User: The target is L-threonylcarbamoyladenylate synthase: MSDIDRAADAVRDGELVVYPTETVYGLGADALDSDAVGRVFDAKGRDRSKPISLAVPSVPAALQYVRATERERRFMATFLPGPVTVLCRSREPVPGVLTAGRDRVGVRVPDHPIALALCERAETPITATSANVSGRGSVRRLDELDPELREATAATLDGGETPGTESSVVDPTSETIHRRGALADDIETWFETH

The starting nanobody, numbered sequentially along its chain, is: DVQLVESGGGLVQAGGSLRLSCAASGFTFSTYSMYWGRQAPGKGREWVSGIMRFTGSTAYASSVKGRFTISRDNAKNTLYLQMNNLKPEDTALYYCARLTRTPAESLGGNLFHWGQGTQVTVSS

Advisor: All structures and changes in binding here are computed, not measured.

User: What does L99T do in the binder's CDR3?

Advisor: The modelled interaction stays about the same. Leu99 lies against the target's Pro81 and Leu116. The shorter threonine keeps only Pro81, while binder Phe54 picks up target Pro83. The starting design remains the running best.

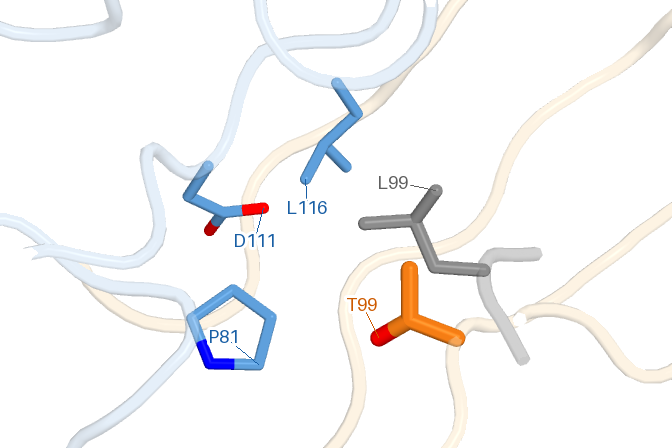
L99T beside target Pro81, Asp111 and Leu116, with the old side chain gray, the new one orange and target residues blue. These views use one predicted model apiece and draw its polar contacts as dashes; only those that persist from model to model count as bonds in the text.

User: And M52H, in CDR2?

Advisor: The modelled interface deteriorates. Met52 rests against the target's Glu22 and Asp111, but the histidine candidate cannot be placed reliably, so its contacts are unknown. A polar ring may be a poor substitute for methionine's nonpolar surface. Met52 stays.

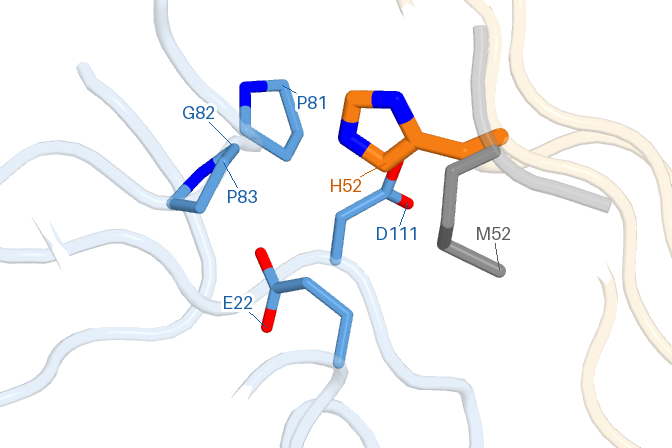
M52H with target Glu22, Pro83 and Asp111.

User: How does S106Y fare in CDR3?

Advisor: It is predicted to stabilize the complex. Ser106 has no consistent partner, whereas tyrosine reaches the target's Ser58 and Pro60, and binder Trp47 gains target Ile114. Aromatic rings often sit well against proline, which may explain the benefit. This candidate becomes the running best.

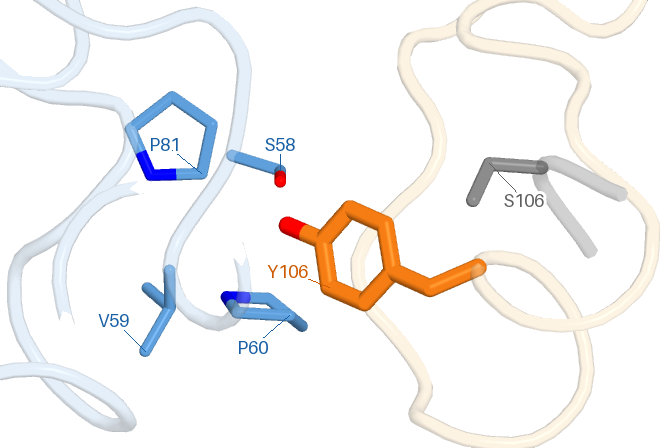
S106Y near target Ser58, Val59 and Pro60.

User: What about F54K in CDR2?

Advisor: The modelled interaction gets much weaker. Phe54 covers the target's Phe79 and Leu183, and with lysine no dependable binding arrangement emerges. A charged side chain probably suits this hydrophobic patch poorly. The edit is dropped.

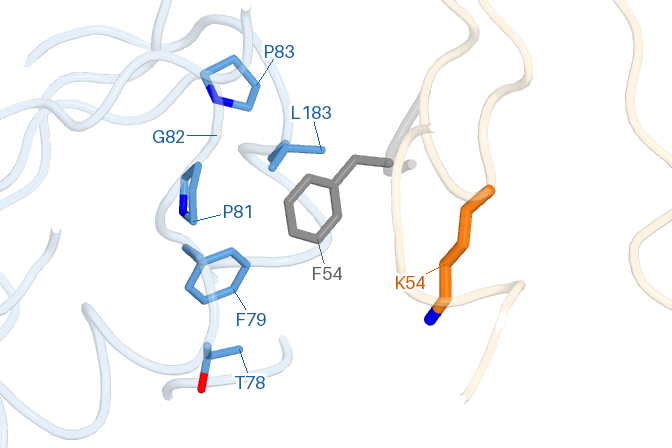
F54K laid onto the earlier design's pose, near target Phe79 and Leu183.

User: And F54L at the same position?

Advisor: Predicted binding is essentially unchanged. Leucine meets the same target residues, Phe79 and Leu183, and binder Thr55 now touches Leu183 too. The patch seems to need hydrophobic bulk, with or without a ring. The running best keeps Phe54.

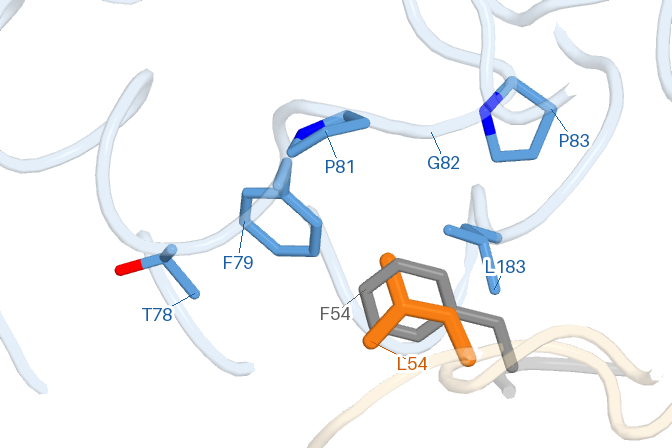
F54L with target Phe79, Pro83 and Leu183.

User: What happens with Y106A?

Advisor: This edit is predicted to destabilize the complex. Alanine gives up tyrosine's contacts with target Ser58 and Pro60, and binder Trp47 loses target Gly159. A methyl group appears too short to replace the ring, so Tyr106 stays.

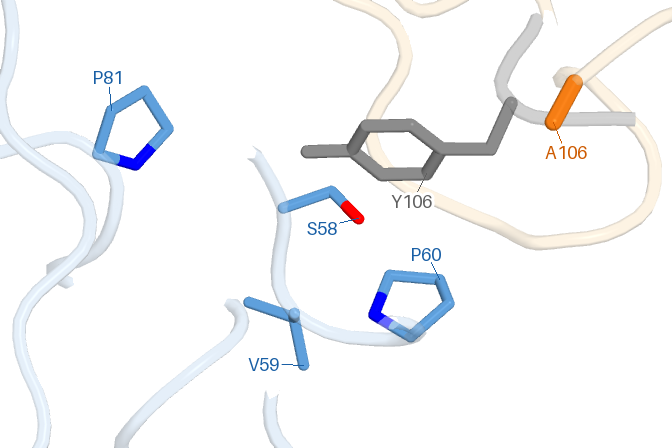
Y106A beside target Ser58 and Pro60.

User: How about R53S in CDR2?

Advisor: The modelled interface deteriorates sharply. Arg53 hydrogen-bonds to the backbone of target Pro81, while serine makes no lasting contact. Neighbouring binder Phe54 also loses target Phe79. Arginine's long side chain can donate hydrogen bonds to backbone carbonyls, and it may steady this whole stretch of the loop. It is retained.

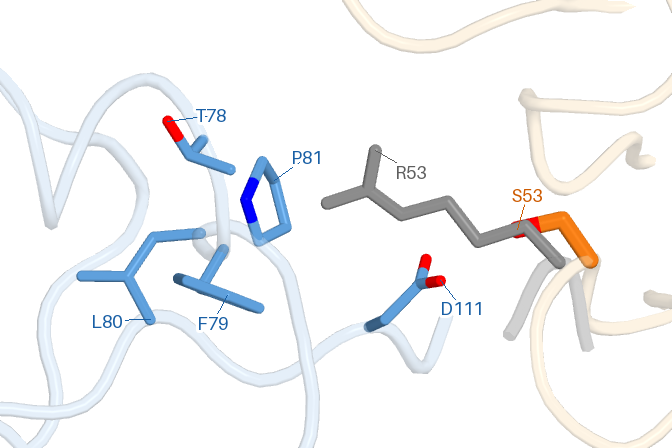
R53S with target Thr78, Phe79, Leu80 and Pro81.

User: What does S33G do in CDR1?

Advisor: The modelled interaction gets weaker. Glycine lacks the hydroxyl through which Ser33 hydrogen-bonds to target Asp111. Binder residues 52 to 54 gain contacts, but others disappear, including the salt bridge from binder Lys65 to target Glu161. Both the missing bond and this rearrangement could contribute. Ser33 stays.

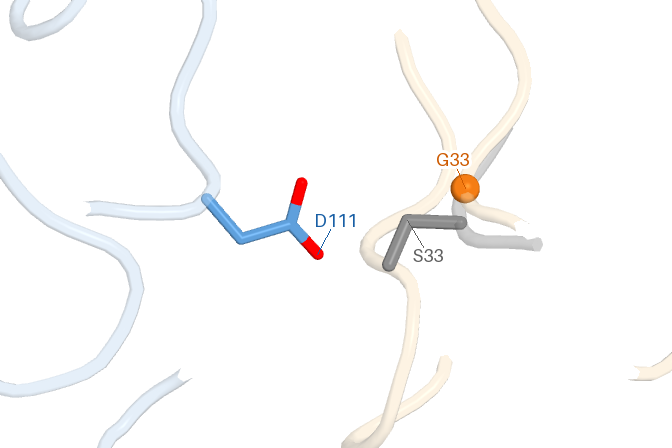
S33G next to target Asp111.

User: And T100L in CDR3?

Advisor: The modelled interface improves. Threonine and leucine both only graze target Pro81, and binder Trp47 actually loses target His112, Ile114 and Gly159, so the contacts do not explain the gain. Leu100 joins Tyr106 in the running best.

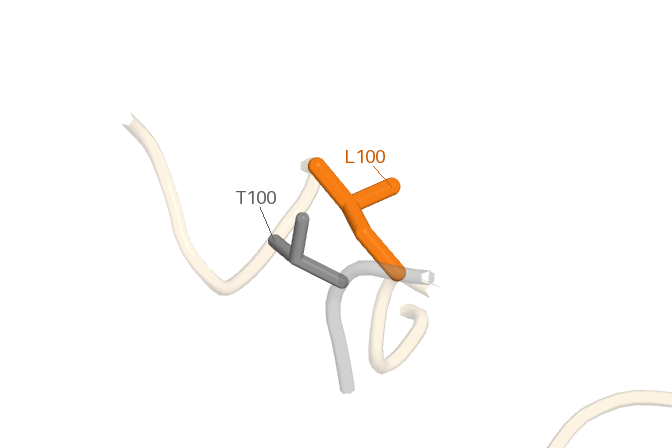
T100L, with no target residue close enough to be drawn.

User: What comes of M52F?

Advisor: The modelled interaction gets stronger. Phenylalanine keeps methionine's contacts with target Glu22 and Asp111 and adds Pro163, while binder Trp47 recovers target His112, Ile114 and Gly159. A broad nonpolar ring plausibly fills this space better than methionine or the more polar histidine. The edit is carried forward.

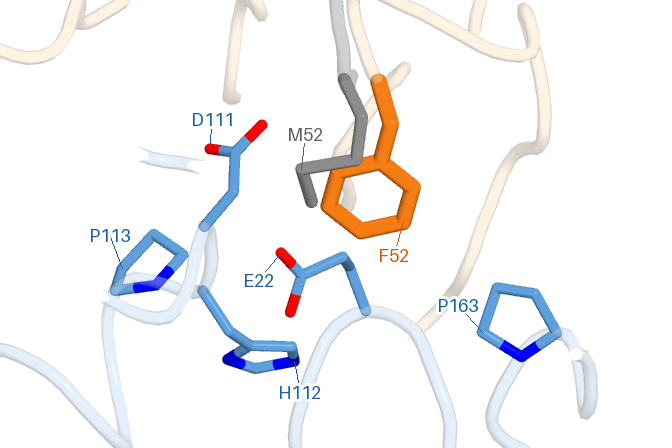
M52F among target Glu22, Asp111 and Pro163.

User: How does F52R compare?

Advisor: It is predicted to destabilize the complex severely. Phe52 fits against target Glu22, Asp111 and Pro163, whereas the arginine candidate has no trustworthy placement. The nearby acids might seem to invite a positive charge, but the variants here suggest that nonpolar packing matters more. Phe52 stays.

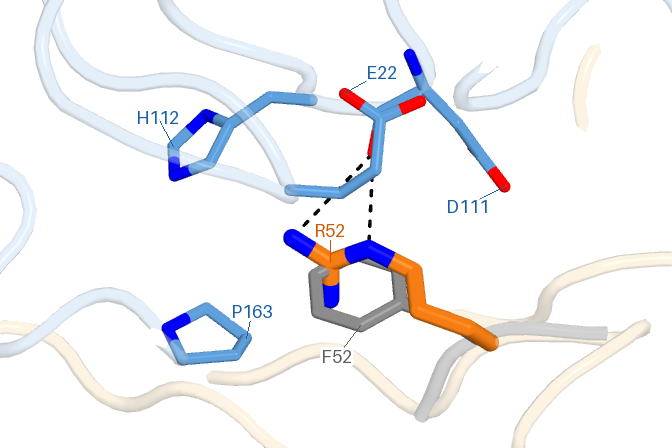
F52R with target Glu22, Asp111, His112 and Pro163.

User: What does L99T do on the current running best?

Advisor: This time the modelled interface improves, and Thr99 is kept. Leucine sits against target Pro81 and Leu116, while threonine only brushes those residues and Asp111, which offers no clear reason for a gain. The binder now carries M52F/T100L/S106Y, so the effect seems to depend on that background, though no single edit can be credited for the difference.

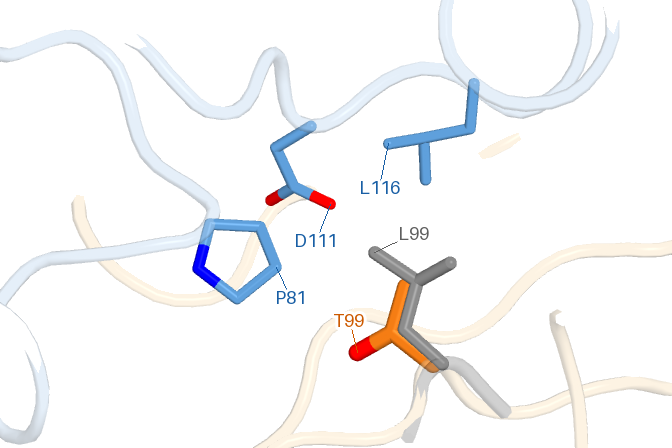
L99T near target Pro81, Asp111 and Leu116.

User: And Y106F?

Advisor: The modelled interaction holds about level. Either ring lies against target Ser58 and Pro60, suggesting that tyrosine's hydroxyl contributes little. The running best keeps Tyr106.

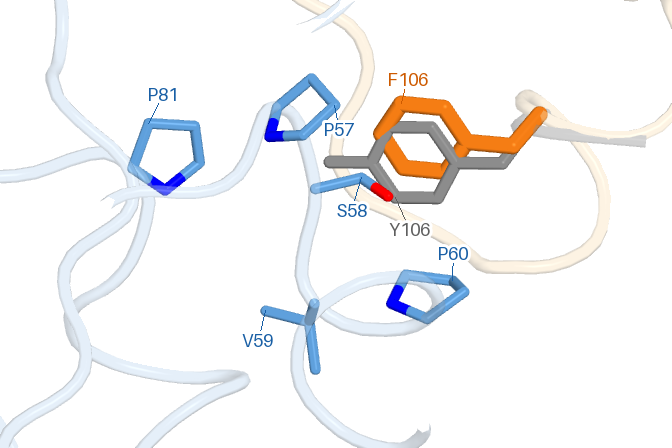
Y106F beside target Pro57, Ser58 and Pro60.

User: What about A59H in CDR2?

Advisor: The modelled interface deteriorates greatly. Ala59 only skims target Glu161, while histidine presses against target His112 and Pro113. Binder Arg101 gains a hydrogen bond to the backbone of target Ala77, but binder Trp47 loses target His112 and Gly159, and binder Ser57 loses target Pro163. The larger side chain may crowd its neighbours out of useful positions. Ala59 stays.

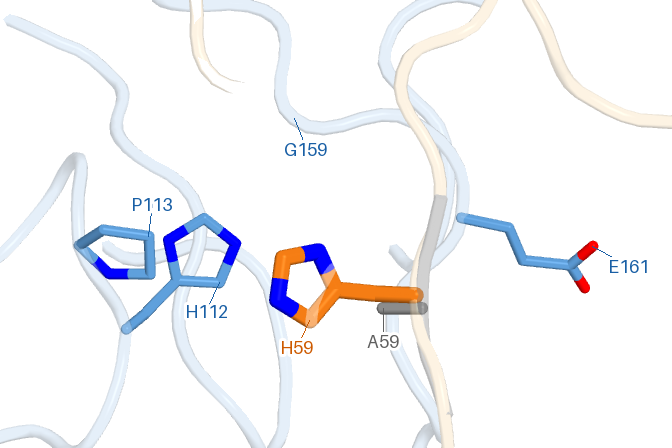
A59H with target His112, Pro113, Gly159 and Glu161.

User: How does F54L fare in this background?

Advisor: Again, predicted stability hardly moves. Leucine retains target Phe79 and Leu183 but not Pro83, and binder Thr55 gains a contact with Leu183. This fits a patch that accepts either hydrophobic side chain. Phe54 remains.

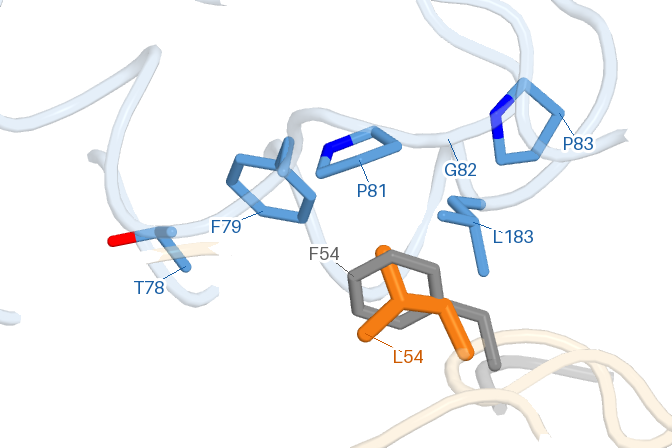
F54L near target Phe79, Pro83 and Leu183.

User: What happens with R53E?

Advisor: The modelled interaction gets weaker. Arg53 here hydrogen-bonds to the backbone of target Thr78, Leu80 and Pro81, and glutamate finds no stable partner. Binder Phe54 loses target Phe79, binder Phe52 trades target Asp111 for His112, and binder Tyr35 gains a bond to the Asp111 backbone. Like serine, glutamate probably cannot replace a long hydrogen-bond donor. Arg53 stays.

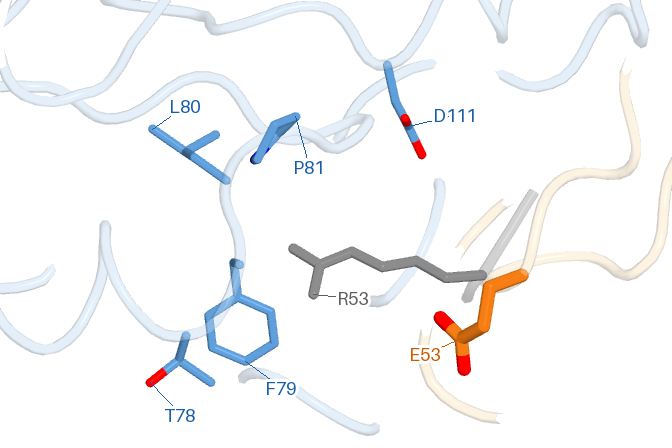
R53E beside target Thr78, Leu80 and Pro81.

User: And Y106A on this running best?

Advisor: It is again predicted to destabilize the complex. Alanine still touches target Pro60 but loses Ser58, and binder Arg53 loses its bond to the backbone of target Thr78. The ring's larger surface seems to matter, so Tyr106 is kept.

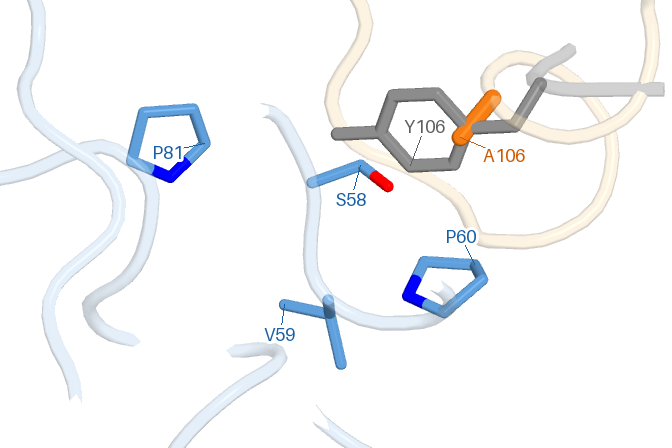
Y106A with target Ser58, Val59 and Pro60.

User: Which candidate is best overall?

Advisor: The one carrying M52F/L99T/T100L/S106Y. Its modelled interaction is much stronger than the starting design's, and its interface is predicted with confidence.

Its sequence is: DVQLVESGGGLVQAGGSLRLSCAASGFTFSTYSMYWGRQAPGKGREWVSGIFRFTGSTAYASSVKGRFTISRDNAKNTLYLQMNNLKPEDTALYYCARTLRTPAEYLGGNLFHWGQGTQVTVSS

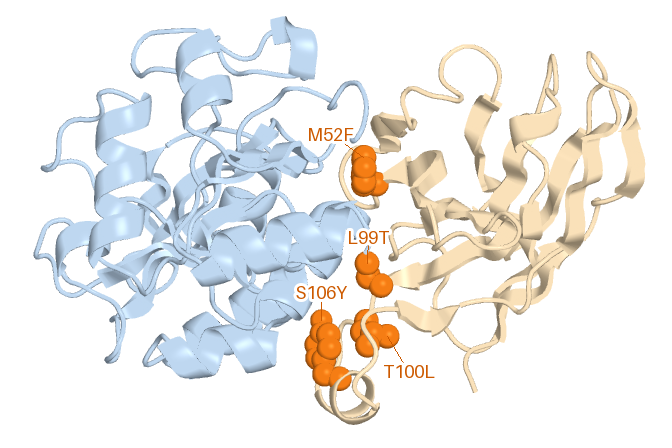
The whole final complex, with the target pale blue, the binder pale orange and the side chains of M52F/L99T/T100L/S106Y as orange spheres.

User: What does this target want from a binder?

Advisor: The predictions favor specific hydrogen bonds flanked by nonpolar packing. On the binder, Arg53 bonds to the target backbone around Pro81, while Ser33 and Tyr35 bond to target Asp111. Binder position 52 does best with phenylalanine, which reaches target Pro163. Position 54 takes phenylalanine or leucine against target Phe79 and Leu183, and position 106 takes tyrosine or phenylalanine against target Ser58 and Pro60. Binder Thr99 and Leu100 are favored in this background for reasons the contacts leave open.

The binder's Trp47, Leu111 and Phe112 cover the target surface from His112 to Glu120, and its Ser62 and Lys65 pair with target Asp158 and Glu161. Like Tyr35, these are never varied, so their preferences are untested.

The predictions argue against histidine or arginine at binder position 52, lysine at 54, serine or glutamate at 53, glycine at 33 and a small side chain at 106. They also favor keeping position 59 small, since histidine there makes new contacts while its neighbours lose theirs.